Mutational analysis of a minibinder against a bacterial DUF3788 domain-containing protein

The target is a bacterial DUF3788 domain-containing protein, with the sequence MERPLLNDPNLPPDTVVLKKTLGRSHAAYEALAAGASGAGLEMSWRYYNDGKAWLCKVTHKKKTVFWLSVWDGLFKIGFHFTEKTRTGVAELDIDANIKSTFARAQAVGKLVSLGLDVRKKSQVRDVLTLAEYKKSLK

The starting minibinder has the sequence MDEKIKKAVEEFLKNRKEYSIFELIELIAAILGQVPDKKEAKKFYDYLKKALKDDPDSDDILDILEDLYDDIKDDDDD

Computed backbone of the complex, before any changes:
Amino acid sequence: MERPLLNDPNLPPDTVVLKKTLGRSHAAYEALAAGASGAGLEMSWRYYNDGKAWLCKVTHKKKTVFWLSVWDGLFKIGFHFTEKTRTGVAELDIDANIKSTFARAQAVGKLVSLGLDVRKKSQVRDVLTLAEYKKSLK
Amino acid sequence: MDEKIKKAVEEFLKNRKEYSIFELIELIAAILGQVPDKKEAKKFYDYLKKALKDDPDSDDILDILEDLYDDIKDDDDD
Repeated sequence: MERPLLNDPNLPPDTVVLKKTLGRSHAAYEALAAGASGAGLEMSWRYYNDGKAWLCKVTHKKKTVFWLSVWDGLFKIGFHFTEKTRTGVAELDIDANIKSTFARAQAVGKLVSLGLDVRKKSQVRDVLTLAEYKKSLK
Repeated sequence: MDEKIKKAVEEFLKNRKEYSIFELIELIAAILGQVPDKKEAKKFYDYLKKALKDDPDSDDILDILEDLYDDIKDDDDD
């Protein structure tokens, strides 16, 4: 059974919990939080009983831009695009490996997922570029 | 409603507590994505929402459902 860390509904992910769990990747999380705030994004943590994990929903004007989950020493970013909107990802100024991996992703129904494993602060720029693109679609 | 979609929803509801949060997201996305157009997508959204609201422990799944439907709904300006 594979699920994110932070599985205790009584232990909300505060700075202490996140620093302990993320370790060296906590600096990347802080950079993302600062960049998201500067982009007008709201980060909201919630415990999901049906998945037994805390997840962070990152929104703009109540529309979800991406999801964030915490794992041992990293955090994972999840975006959803449609077959129509996935094409713009190829045009973004982001790591070519992200674009090539996503180009091969199979849609599930009308949605296609873009996932990123983030460990380093240098990766945050690409997350924010993707977030700005997703934010612009509505 | 397509009987394949109804069966998929029934299997999801039967087994929902055995899935990880990522599997739940993917399964809900698959159910929502089976519909051919926006008007049918709204019918399936309403069906899923009603089915989930009959379960008193469904608030988290409803949150995911509404989130994923918003992505599909907003991509409809063809």

All structures and binding outcomes described here come from computation, and none has been measured.

The first mutant is R16H/L24K/V35D. In the starting binder, Arg16 of helix 1 forms a salt bridge with target Asp50, Leu24 of helix 2 rests against the same aspartate, and loop residue Val35 makes a backbone hydrogen bond to target Lys110. The combination is computed to be unfavorable, and the starting design remains the running best. The mutant cannot be placed on the target with confidence. Histidine is shorter than arginine and mostly uncharged, so the salt bridge may be lost, but the three effects cannot be separated.

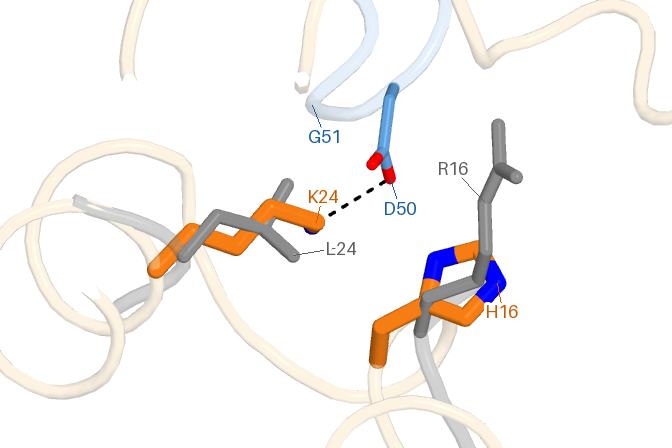
L24K and R16H near target Asp50 and Gly51, with old side chains in gray, new ones in orange and target residues in blue. These views use one predicted model apiece and draw its polar contacts as dashes; the text counts only contacts that most of the models share.

The mutation I25F replaces a helix 2 isoleucine that only grazes target His80. Predicted affinity rises sharply, and this mutant becomes the running best. Phe25 lies against Leu55, Trp67 and His80 on the target's strands, while nearby binder residues gain contacts with target Ala53 and Val108. The broad ring probably covers a largely nonpolar surface that isoleucine could not reach, outweighing a lost hydrogen bond from binder Glu26 to target Ser113.

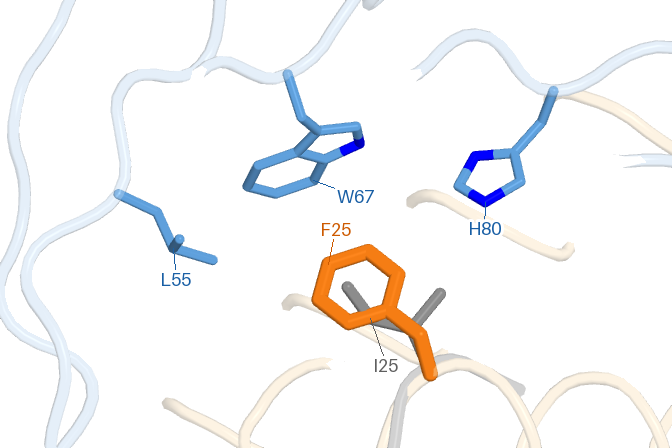
I25F with target Leu55, Trp67 and His80.

In D70Q, the residue exchanged is a helix 4 aspartate with no persistent target contact. The calculation finds essentially no difference, and the mutation is not retained. Gln70 merely brushes target Lys63, which suggests that this position is too peripheral for the loss of its charge to matter.

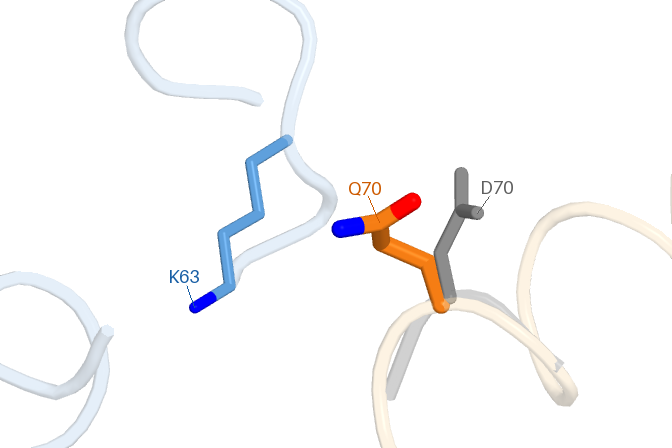
D70Q beside target Lys63.

A29E/I61R/D75N spans two helices. Binder Ala29, in helix 2, touches target Val108; in helix 4, Ile61 touches target Asp50, and Asp75 hydrogen-bonds to target Thr82 and lies against Lys84. The result is a large predicted loss, leaving the running best unchanged. Yet new polar contacts appear: Glu29 hydrogen-bonds to target His80 and Ser113, Arg61 pairs with Asp50, and Asn75 makes a backbone hydrogen bond to Thr82. Meanwhile, binder Phe25 loses target Leu55, and Val35 loses its bond to Lys110. Placing a carboxylate against the nonpolar target residues Val108 and Leu111 may cost more than the new bonds return, although no mutation is isolated.

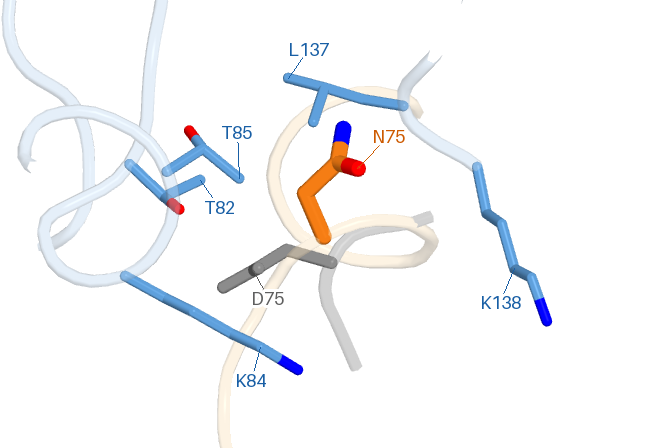
D75N among target Thr82, Lys84, Thr85, Leu137 and Lys138.

The next mutant is K17G/I21K/F25M. Binder Lys17, in helix 1, has only marginal contact with target Arg3 and Asp50. In helix 2, Ile21 nestles among target Pro4, Tyr48, Gly51, Ala53 and Leu55, and Phe25 covers Leu55, Trp67 and His80. The calculation strongly disfavors this mutant, which is discarded. No reliable binding arrangement emerges. Plausible causes include a charge in a nonpolar site, removal of the aromatic ring and a helix loosened by glycine.

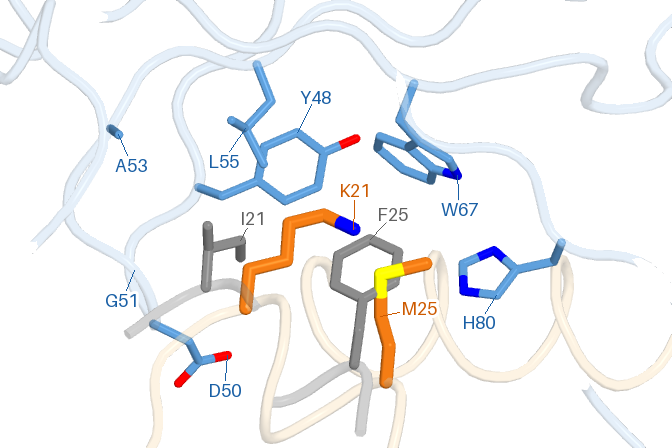
I21K and F25M with target Tyr48, Asp50, Gly51, Ala53, Leu55, Trp67 and His80.

S20N/V35A/I64T alters binder loop residues Ser20, which touches target Met1, and Val35, whose backbone bonds to target Lys110, along with Ile64 of helix 4, which leans on target Tyr48. It is far inferior by the score and is set aside. Asn20 hydrogen-bonds to the backbone of target Glu2, but Ala35 scarcely reaches Lys110, and binder Thr64 has no lasting contact. The two smaller side chains may leave the interface less well filled than one new bond can make up for.

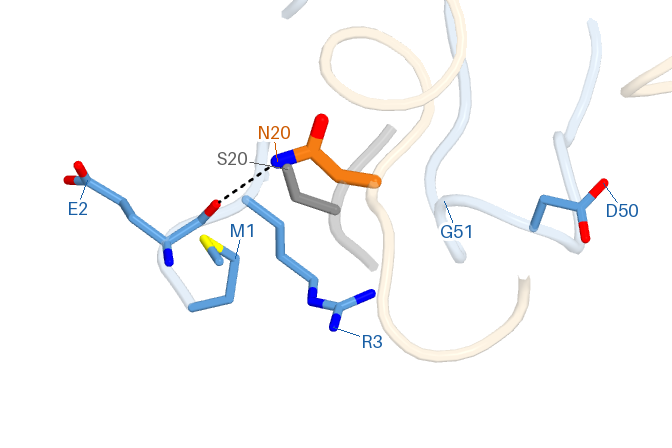
S20N near target Met1, Glu2, Arg3, Asp50 and Gly51.

Y19H changes the loop ahead of binder helix 2, where Tyr19 makes a backbone hydrogen bond to target Arg3. Predicted affinity falls steeply, so Tyr19 stays. His19 lacks that bond and only skims target Met1 and Asp50, while binder Ile21 loses target Ala53. Because histidine has the same backbone groups, the effect is probably indirect, with tyrosine helping to hold the loop in position.

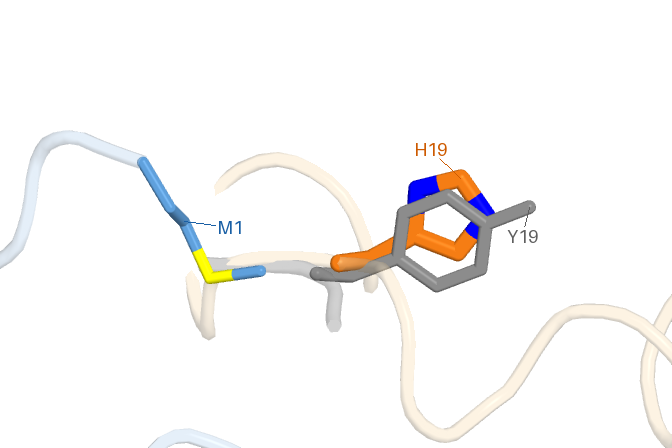
Y19H beside target Met1.

In S20T/D67S/I72V, the binder's Ser20 starts against target Met1. Along helix 4, Asp67 touches and hydrogen-bonds to target Thr64 and Trp67, and Ile72 contacts target Lys110 and Leu111. The mutant gives a predicted gain, and all three mutations enter the running best. Thr20 touches the target only lightly, Ser67 keeps the bond to Thr64, and Val72 keeps both partners. Binder Asp71 gains contact with target His80 and Leu111, and Asp74 forms a salt bridge with target Lys134. Smaller side chains may let helix 4 settle closer, and serine may spare the cost of burying a charge, but the credit cannot be divided.

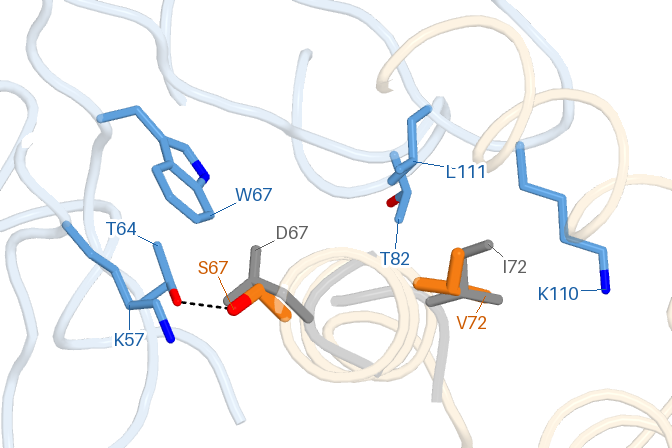
D67S and I72V with target Lys57, Thr64, Trp67, Thr82, Lys110 and Leu111.

R16D/I21F/D63M involves the binder's Arg16, paired with target Asp50, and Ile21, seated among target Pro4, Tyr48 and Leu55. It also replaces Asp63 of helix 4, which forms salt bridges with target Arg46 and Lys57 and a hydrogen bond with Tyr48. This set is computed to be highly unfavorable and is not adopted. The model finds no convincing complex. The mutations remove the basis of three salt bridges, put an acid near Asp50 and may crowd position 21, any of which could contribute.

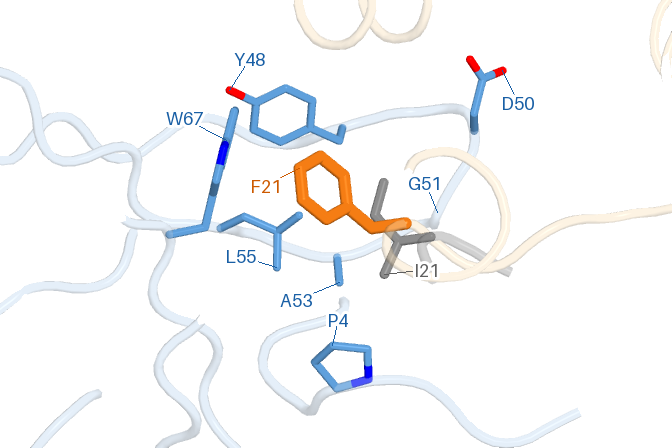
I21F among target Pro4, Tyr48, Asp50, Gly51, Ala53, Leu55 and Trp67.

I21K/F25Y/L68Q acts on three hydrophobic binder residues: Ile21 and Phe25, which share target Leu55, and Leu68 of helix 4, which contacts target His80 and Leu111. A large predicted loss follows, and the running best stands. Again the binding geometry is uncertain. Each replacement brings a polar or charged group to a largely nonpolar contact, probably at a cost in desolvation. Both mutants containing Lys21 fare poorly, although neither tests it alone.

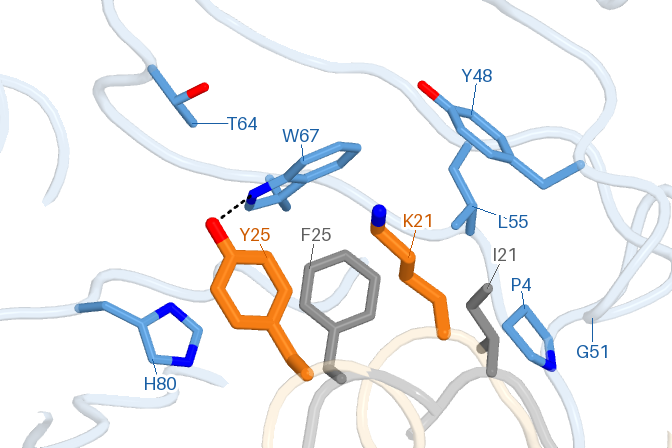
I21K and F25Y with target Pro4, Tyr48, Gly51, Leu55, Thr64, Trp67 and His80.

I21L/E26G/D60P combines a substitution of binder Ile21, in its nonpolar site, with changes to Glu26, which hardly meets target Val108, and Asp60 of helix 4. Asp60 forms a salt bridge with target Arg46, touches Tyr48 and hydrogen-bonds to both the side chain and backbone of Asn49. By the score the mutant is greatly inferior, and it is dropped. Leu21 keeps every partner except Pro4, and Gly26 remains marginal, but Pro60 retains only Tyr48. Loss of the aspartate's polar network is a likely contributor, and glycine and proline may also disturb their helices.

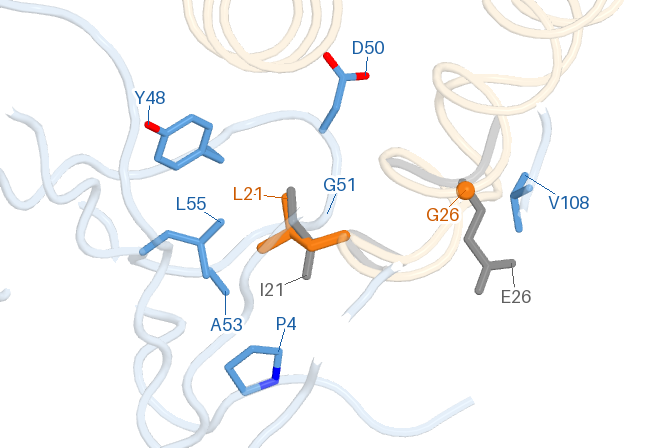
I21L and E26G near target Pro4, Tyr48, Asp50, Gly51, Ala53, Leu55 and Val108.

I61L exchanges the helix 4 isoleucine lying against target Asp50 for its isomer. Predicted affinity falls, and Ile61 is kept. Leu61 still touches Asp50, so the local contact does not explain the result. Farther along the helix, binder Asp71 loses target His80 and Asp74 loses its salt bridge with Lys134, possibly reflecting a small shift of the helix.

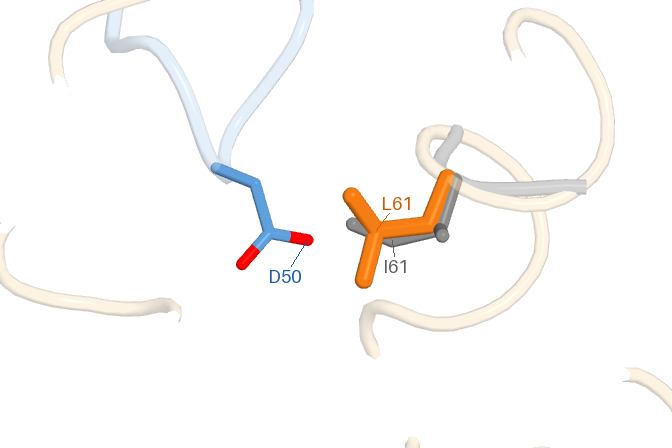
I61L against target Asp50.

The mutant I21P/D71N/D76L again varies binder Ile21, near the start of helix 2, with its contacts to target Pro4, Tyr48, Gly51, Ala53 and Leu55. Binder Asp71 touches target His80 and Leu111 and pairs with Lys134, whereas loop residue Asp76 has no stable partner. The calculation favors this mutant, which takes over as the running best. Pro21 retains Pro4, Gly51 and Leu55, Asn71 keeps Leu111 and hydrogen-bonds to Lys134, and Leu76 reaches target Lys110. Backbone bonds appear from binder Tyr19 to target Arg3 and from Gly33 to Lys110, although Phe25 loses Leu55. Proline often suits the first turn of a helix, and leucine can lie along the aliphatic part of lysine; either might help, but their separate effects are unknown.

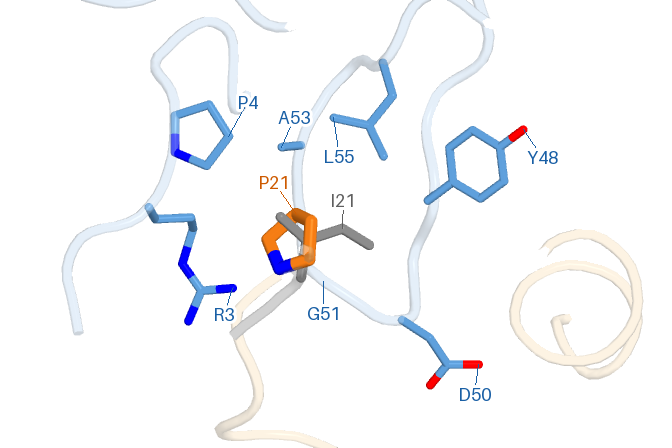
I21P among target Arg3, Pro4, Tyr48, Asp50, Gly51, Ala53 and Leu55.

L24H substitutes the helix 2 leucine that rests on target Asp50. The change is computed to be strongly unfavorable and is not carried forward. His24 still touches Asp50 and adds a hydrogen bond to its backbone, but binder Arg16 loses close packing with that residue, and Tyr19 loses its bond to target Arg3. As with Lys24 in the first mutant, a polar side chain may fit this junction less well than leucine, despite the acidic neighbor.

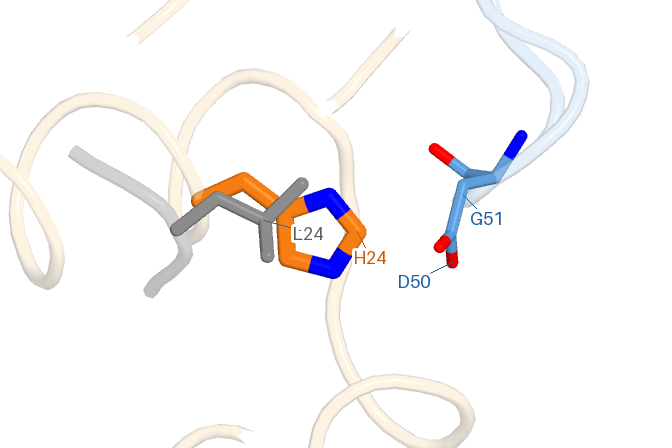
L24H beside target Asp50 and Gly51.

D60G removes the binder side chain that engages target Arg46, Tyr48 and Asn49 while sitting close to the like-charged Asp50. Predicted affinity drops markedly, and the running best is unaltered. Gly60 makes only a backbone hydrogen bond to Asp50, and binder Arg16 loses its salt bridge. Together with the Pro60 mutant, this suggests that the aspartate's network is worth more than any relief of charge repulsion.

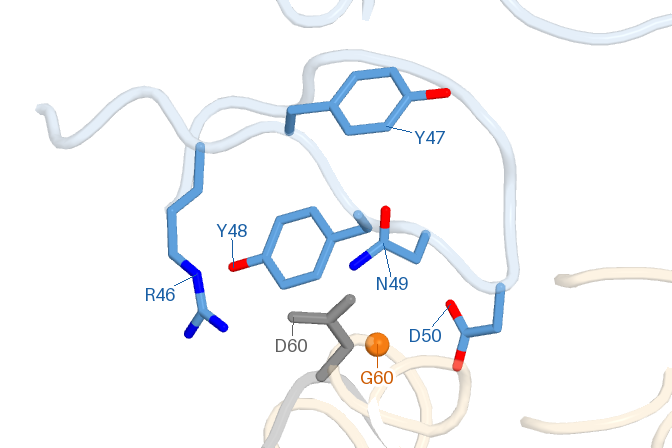
D60G with target Arg46, Tyr47, Tyr48, Asn49 and Asp50.

R16E reverses the charge of the helix 1 residue paired with target Asp50. The predicted loss is large, so Arg16 is retained. Glu16 has no sustained target contact, and binder Asp57 and Asp60 each lose a hydrogen bond to target Asn49. Loss of the attraction to Asp50, compounded here by repulsion, is the likely cause and is consistent with the mutants containing His16 and Asp16.

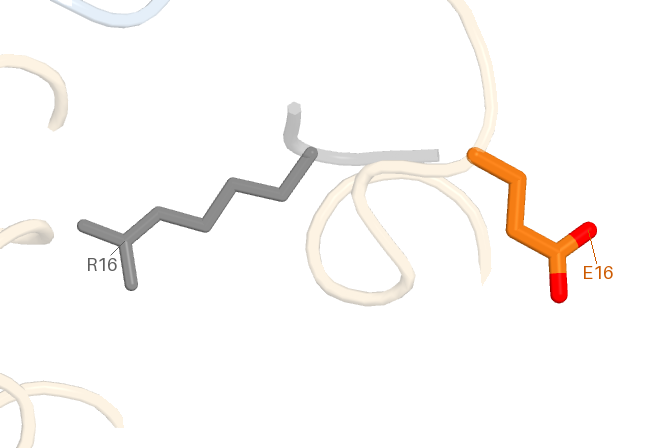
R16E, with the old binder superposed on the new pose and no target residue near enough to be drawn.

The best design overall carries S20T/I21P/I25F/D67S/D71N/I72V/D76L. It is far superior to the starting design by the score, and its interface is predicted with confidence. Its sequence is MDEKIKKAVEEFLKNRKEYTPFELFELIAAILGQVPDKKEAKKFYDYLKKALKDDPDSDDILDILESLYDNVKDDLDD

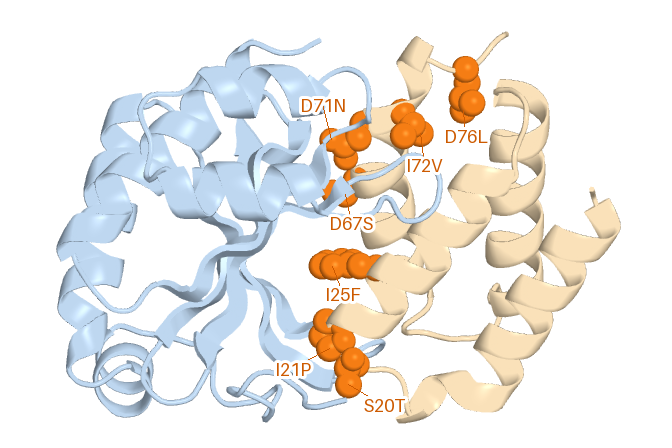
The final complex, with the target in pale blue, the binder in pale orange and side chains that differ from the start as orange spheres.

Against this target, the predictions favor a nonpolar center bordered by matched charges. The clearest single gain comes from phenylalanine at binder position 25, facing target Trp67. Around it, the favored design has a compact nonpolar residue at 21, leucine at 24 and 68, isoleucine at 61 and 64, and alanine at 29. The target's segment from Arg46 to Asp50 is best met by binder Arg16 and Asp60, each supported by a single mutant, with Asp63 also pairing with target Arg46 and Lys57. Tyrosine is preferred at binder position 19, whose backbone bonds to target Arg3. Serine at 67, asparagine at 71, valine at 72 and leucine at 76 are favored only as parts of combinations, and position 70 appears tolerant. The calculations argue against an acid at 16, removal of the carboxylate at 60, histidine at 19 or 24 and, less directly, charged residues at 21 or 29. An added hydrogen bond or salt bridge is not enough for a predicted gain when it comes at the expense of existing packing.